Mutations in a nanobody designed against a Mesorhizobium antitoxin domain protein

The target is an antitoxin Xre/MbcA/ParS-like toxin-binding domain-containing protein from Mesorhizobium.

Target sequence: MNSPTRGALALDNLELRDRFVSEVPQLTSAEIGAQAGLKTKNPYATAARWKKAGNIFSVQHRGKEYFPAFQFREGRPHPTIKKALGALPPRLSAWQRAFWFMSTNGWLADKAPADMLDDPQSIIAAAEREGEEVVG

Starting nanobody, numbered sequentially along the chain: QVQLQESGGGLVQAGGSLRLSCAASGNISLIRNMGWYRQAPGKEREFVAAIYLSGRTYYADSVKGRFTISRDNAKNTVYLQMNSLKPEDTAVYYCASIMRGYWGQGTQVTVSS

Co-folded model of the target and the binder:
């Protein structure tokens, strides 16, 4: 049985970031605002507010900000995202969080966290495991 | 040890429809979140649509409302229904396992004006 997610966190590099941005569905701040359907004059305000509140996360790549689309349901953040972000070690970078969500995870029966957002208990438990010291 | 094979491409007039299929074989437990991507001549490959293991779907803005991704897990096949096709949709279409490194060989879609 493989150690959960250790390899994914160790493989953060520019090629993997390029692949993530090109392969994983992404939204821009303006697209988030449009999909939210809230009455606001600033099309970027909704994404900024949700990010500051910890409801969503973004990654920065080649000078652009991307928001992985799996975070949203019906134009709103999925509640499990905030729970997972709160349970992950705070020292993880934005990219380490992004790779965690998309990598198979042994604590999740080799499913990726992005596949299991409707099971918050399993997600939270797996996220807490990332804070545990790995004794190898 | 996974193979992905696209089919269903071809030549179609603008406004027409095509349905692409992506059949998976081999160790299908490695097939999770799937996506369609396209590459027109002289352009970078771009995201078109994705379907996650949960059944969640995602679309590029340029295809929303016109394209529908679906999957049949019993057949290990992912589909892309393309309606209201435009000349700008002309490209080689690839299916892939998102972030897992398995790609199909591509199928040509050509939309004539």

All structures and effects on binding are computed, not measured, and reflect how a structure prediction model judges the interface.

1. The first mutation is I98H, in the nanobody's CDR3, where isoleucine rests against target E23 and V24. The result is a large predicted loss, and the parent sequence is kept. The variant has no reliable placement on the target. A polar imidazole is probably a poor substitute for a branched hydrocarbon beside the valine.

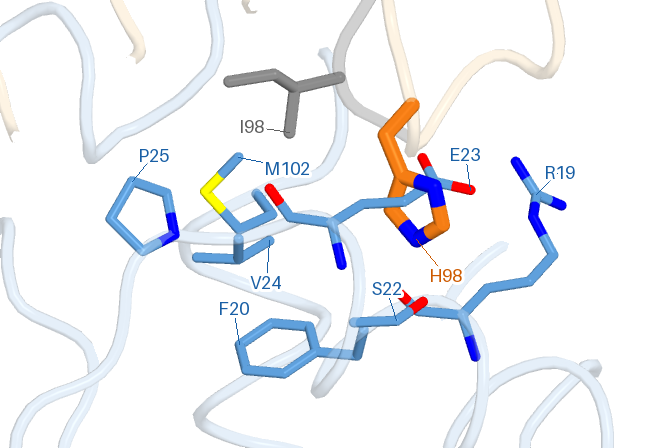
I98H is overlaid on the parent's pose near target E23 and V24, with the old side chain in gray, the new one in orange and target residues in blue. Dashes in these pictures mark polar contacts in a single prediction; the description keeps to bonds found in a majority of the models.

2. Y52P + R100P replaces a CDR2 tyrosine lying against target P25, F70, M102 and A114, and a CDR3 arginine that grazes target R19 and T104. The pair is predicted to weaken binding greatly and is dropped. No dependable complex emerges. Losing the ring's hydrophobic contacts could explain this, as could proline's constraints on either loop.

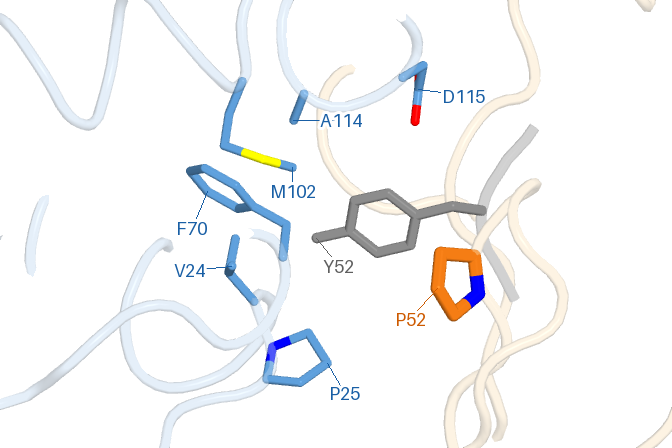
Y52P is shown with target P25, F70, M102 and A114.

3. Y52M + R100P again removes the tyrosine from the target's P25, F70, M102 and A114 patch and the arginine from beside R19 and T104. Predicted affinity is far lower, so the parent stands. The binding mode is uncertain. Flexible methionine may not replace a flat ring, though the accompanying proline prevents a clean comparison.

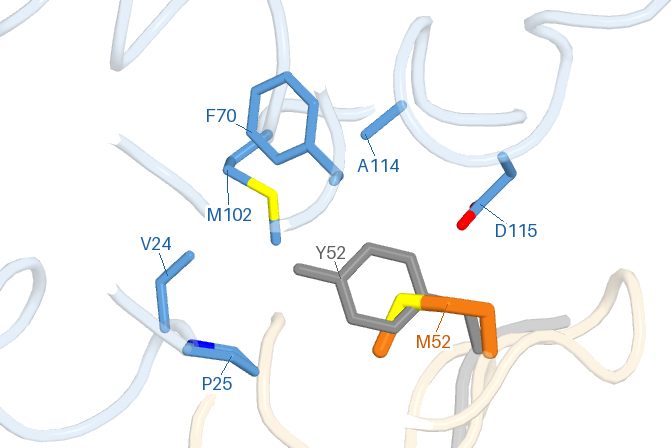
Y52M is overlaid on the parent's pose, beside target P25, F70, M102 and A114.

4. G101W changes a CDR3 glycine that only brushes target R19. A large predicted loss follows, and the glycine stays. The model cannot place this variant with confidence. The loop may need glycine's backbone freedom, or it may lack room for an indole.

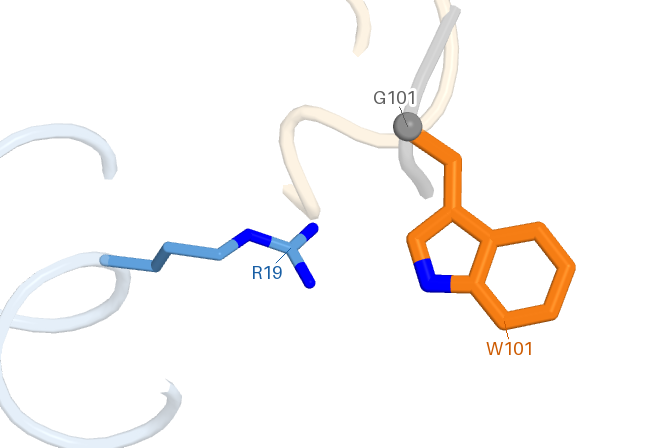
G101W is overlaid on the parent's pose, next to target R19.

5. In R32F + Y52T, the CDR1 arginine being replaced hydrogen-bonds to the backbone of target D110, and the tyrosine covers target P25, F70, M102 and A114. Binding is predicted to weaken sharply, and neither mutation is kept. No convincing arrangement is found. Phenylalanine cannot supply the hydrogen bond and threonine covers much less surface, so either could be responsible.

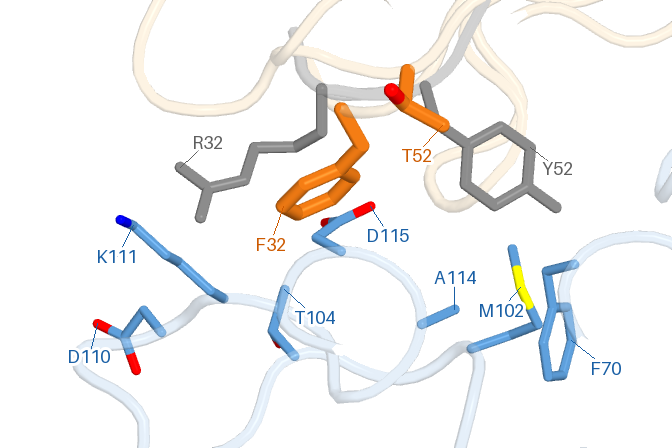
R32F + Y52T is overlaid on the parent's pose, with target F70, M102, D110 and A114.

6. N33H alters a CDR1 asparagine that hydrogen-bonds to target D115. This is a predicted gain, and the variant becomes the parent sequence. Histidine keeps the bond while also resting against target M102 and D115. In CDR2, the backbones of L53 and S54 gain hydrogen bonds to D115, and S54 settles against it. The imidazole seems to suit a spot where an acid adjoins a hydrophobic residue, offering both a polar nitrogen and a flat face.

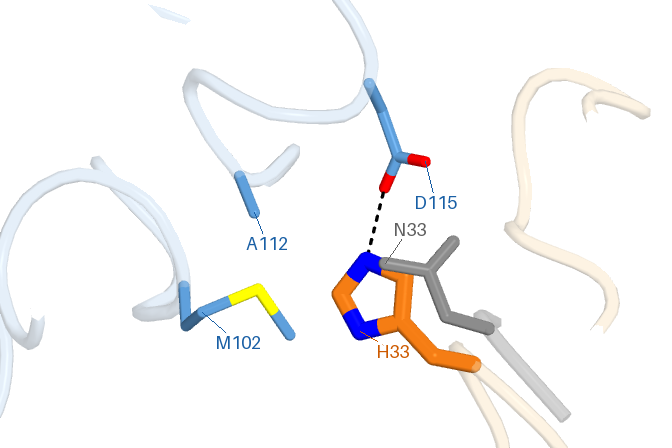
N33H is shown with target M102, A112 and D115.

7. Y58F + M99A touches two loops. In this parent, CDR2 Y58 contacts target P25, A69 and F70 and hydrogen-bonds to R73. CDR3 M99 lies against target R19, F20 and V24, with its backbone bonded to R19 and E23. Predicted affinity falls steeply, and both mutations are discarded. The complex is left unresolved. The missing hydroxyl, the shortened hydrophobic side chain or both may be the cause.

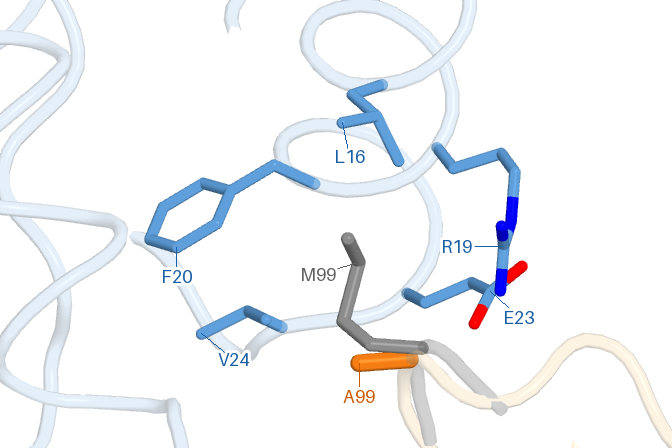
M99A is overlaid on the parent's pose, among target L16, R19, F20, E23 and V24.

8. R32K + R56Q replaces the CDR1 arginine bonded to the backbone of target D110 and a CDR2 arginine that presses against target R73, a like charge. The pair is predicted to strengthen binding, and both are carried forward. K32 only skims target T104 and D110, Q56 stays against R73 and now hydrogen-bonds to it, and nanobody L53 gains contact with target D115. Trading repulsion for a hydrogen bond is a plausible explanation, but neither mutation is tested alone.

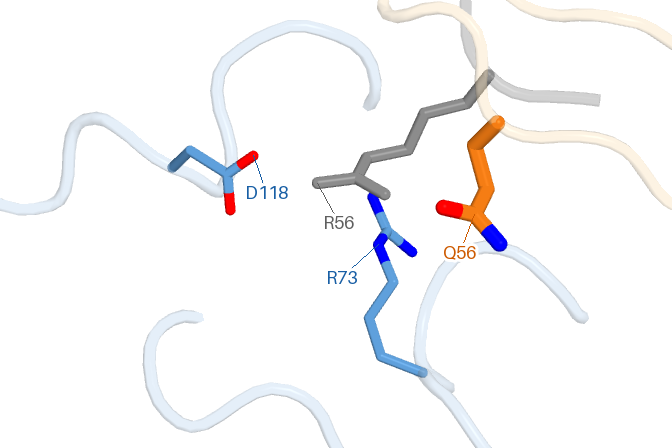
R56Q is shown with target R73 and D118.

9. Y58N exchanges the CDR2 ring that meets target P25, A69 and F70 for a small amide. It brings a large predicted loss and is set aside. The nanobody no longer has a well-defined position on the target. Asparagine is probably too short and polar to cover these nonpolar residues.

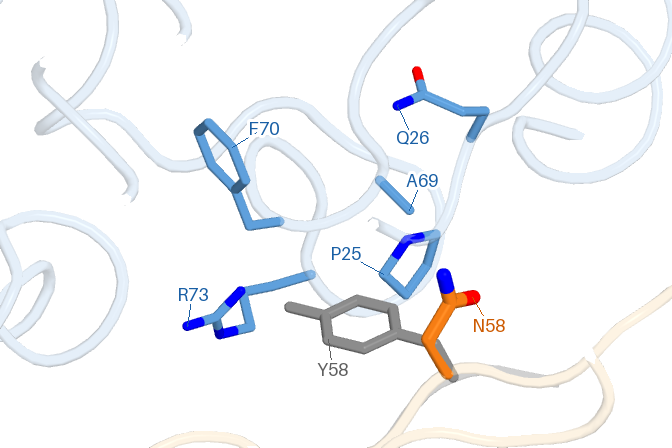
Y58N is overlaid on the parent's pose, near target P25, A69, F70 and R73.

10. S97F enlarges a CDR3 serine that has only marginal contact with target E23. Predicted affinity is essentially unchanged, and the parent is retained. Phenylalanine makes the same faint contact, which suggests that the added bulk is tolerated but finds no useful target surface.

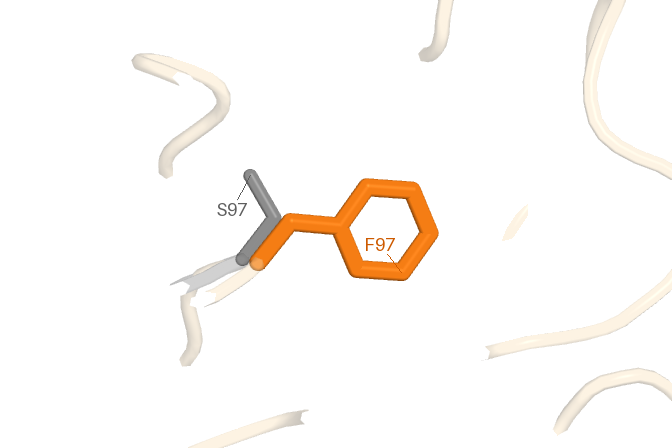
S97F is shown with no target residue near enough to be drawn.

11. Y52S changes only the CDR2 tyrosine that spans target P25, F70, M102 and A114. Binding is predicted to be much weaker, so the tyrosine remains. No trustworthy complex results. This round isolates position 52 and, in line with the paired proline, methionine and threonine variants, suggests that the patch needs a broad aromatic side chain.

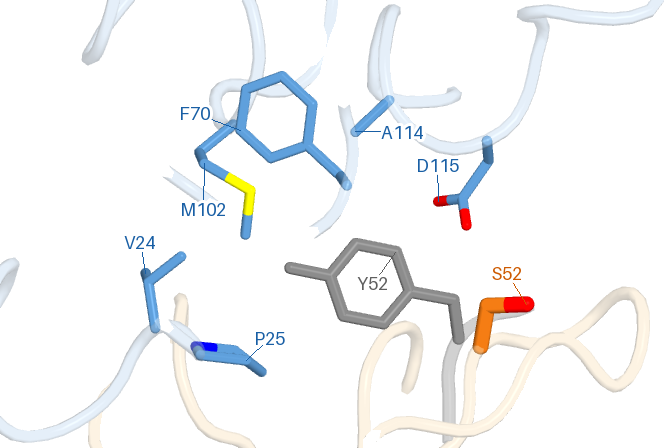
Y52S is overlaid on the parent's pose, beside target P25, F70, M102 and A114.

12. Y58I puts a branched aliphatic residue in place of the tyrosine against target P25, A69 and F70. The predicted loss is large, and the mutation is rejected. Docking is again uncertain. Since isoleucine fares as poorly as asparagine, hydrophobicity alone appears insufficient, and tyrosine's shape, reach or hydroxyl probably matters.

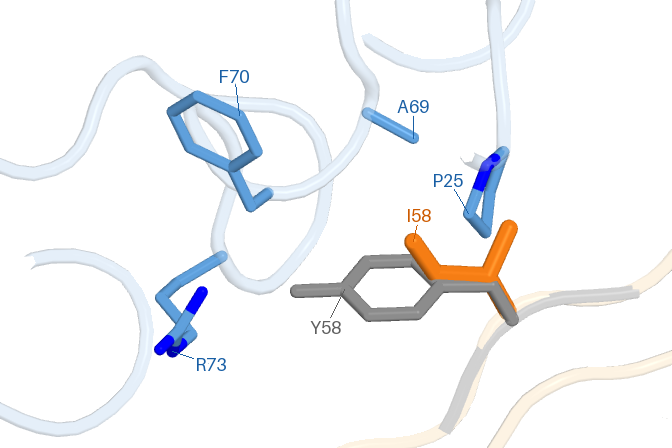
Y58I is overlaid on the parent's pose, near target P25, A69, F70 and R73.

13. S54Y + Q56W introduces two aromatics into CDR2. The serine sits against target D115 and bonds to it through the backbone, while the glutamine touches and hydrogen-bonds to target R73. Predicted affinity is far lower, and the parent is unchanged. The model settles on no reliable interface. Either ring could crowd these polar contacts, and tryptophan lacks glutamine's acceptor oxygen.

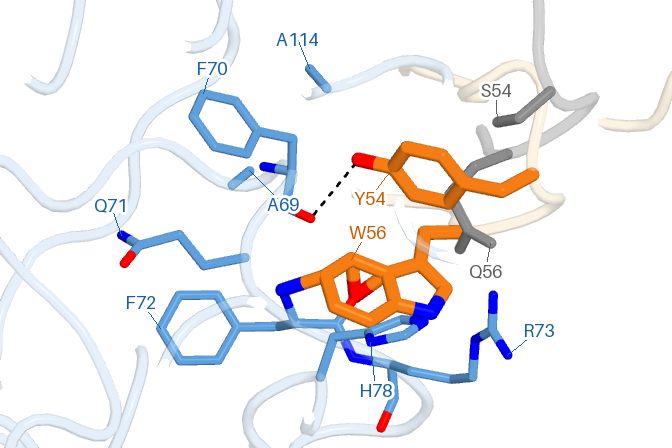
S54Y + Q56W is shown with target residues including F70, R73 and A114.

14. S54Q + Y58F lengthens the serine beside target D115 and removes the hydroxyl from the tyrosine on target P25, A69 and F70. The combination is predicted to weaken binding severely and is not kept. Its placement is doubtful. Both variants containing Y58F fare badly, hinting that the hydroxyl matters, but each carries another mutation, and here glutamine may simply be too large.

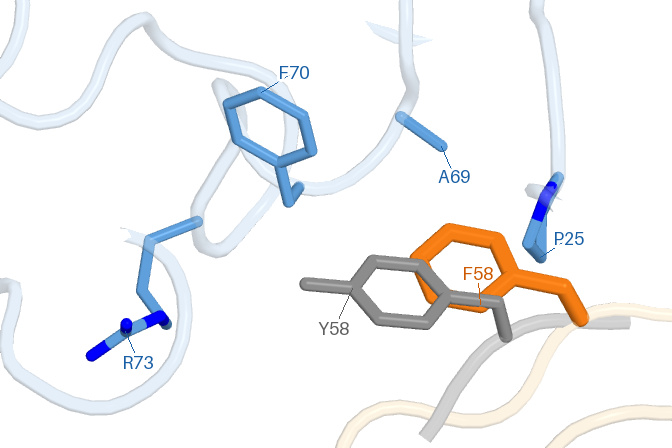
Y58F is shown with target P25, A69, F70 and R73.

15. R100T shortens the CDR3 arginine that lightly touches target R19 and T104. Predicted affinity is higher, and this variant becomes the parent sequence. Threonine only grazes target R19 and E23, and nanobody M99 loses its packing against E23, so the contacts do not explain the gain. Removing a positive charge near R19 may help.

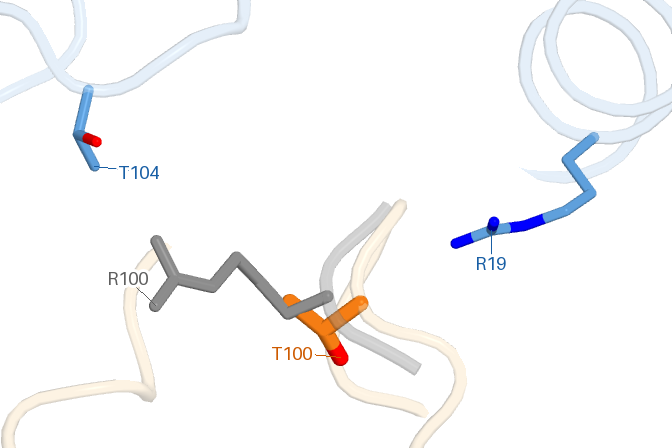
R100T is shown with target R19 and T104.

16. M99Y replaces the CDR3 methionine nestled among target L16, R19, F20 and V24, whose backbone bonds to R19 and E23. The outcome is a large predicted loss, so methionine stays. Tyrosine adds packing against target E23 and M102 but gives up L16 and the backbone bond to R19. Nanobody Y58 gains a bond to the backbone of target A69, yet A50 loses target P25, and Y52 loses target M102 and A114. The rigid ring seems to shift the nanobody at the expense of CDR2 packing.

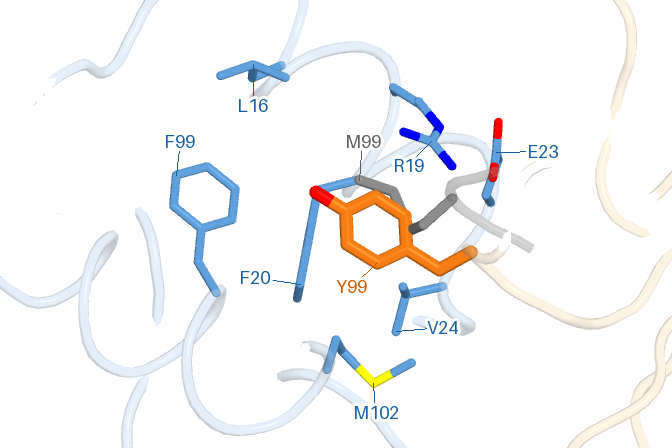
M99Y is shown with target L16, R19, F20, E23, V24 and M102.

17. T100I + G101Y changes adjacent CDR3 residues, a threonine faintly touching target R19 and E23 and a glycine just reaching R19. Predicted affinity drops sharply, and the pair is discarded. Isoleucine holds no consistent target contact, while tyrosine lies against R19, so the contacts offer little explanation. As with G101W, replacing glycine may strain the loop, although T100I could contribute.

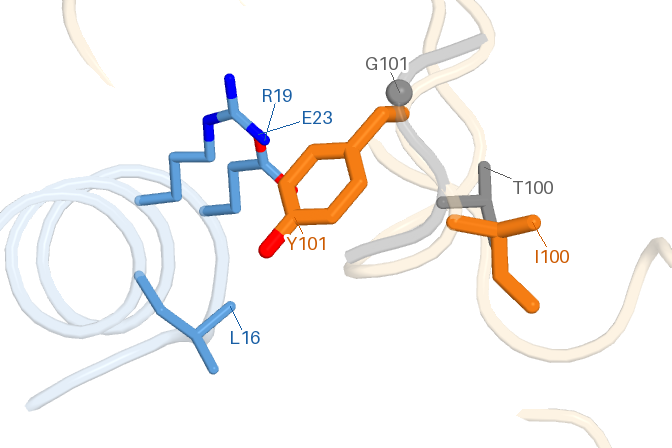
T100I + G101Y is shown with target L16, R19 and E23.

The best design overall is R32K + N33H + R56Q + R100T, which has a confidently modelled interface and a large predicted gain over the start.

Final sequence: QVQLQESGGGLVQAGGSLRLSCAASGNISLIKHMGWYRQAPGKEREFVAAIYLSGQTYYADSVKGRFTISRDNAKNTVYLQMNSLKPEDTAVYYCASIMTGYWGQGTQVTVSS

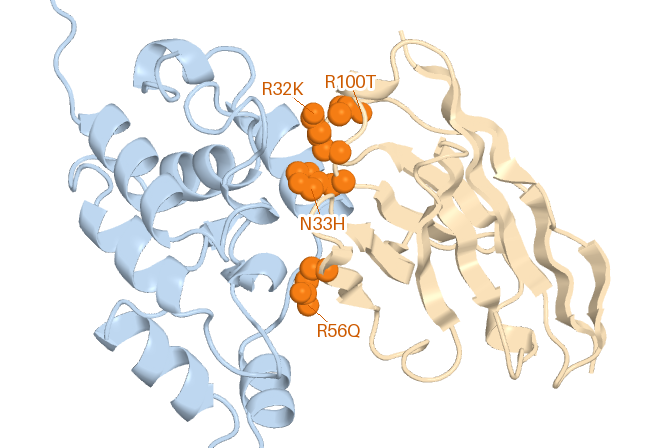
The final complex shows the target in pale blue, the nanobody in pale orange and the mutated side chains as orange spheres.

Against this target, the predictions favor a hydrophobic center with well-matched polar edges. Nanobody Y52 and Y58 cover the target surface around P25 and F70, and both are best left as tyrosine. In CDR3, nonpolar I98 suits target E23 and V24, while slender, flexible M99 fits among L16, R19, F20 and V24. Framework Y37 and W103 meet target E23, and F47 joins CDR2 A50 against P25, though none of these is varied.

At the edges, the predictions favor histidine at nanobody position 33, which with the L53 and S54 backbones engages target D115. They also favor neutral polar residues near the target's arginines: T100 near R19 and, on the evidence of a paired mutation, Q56 at R73. They argue against shrinking either CDR2 tyrosine, putting histidine at 98, and placing aromatic rings at 99 or in place of G101. Bulk at 54 or 56 is also suspect, although it appears only in combinations.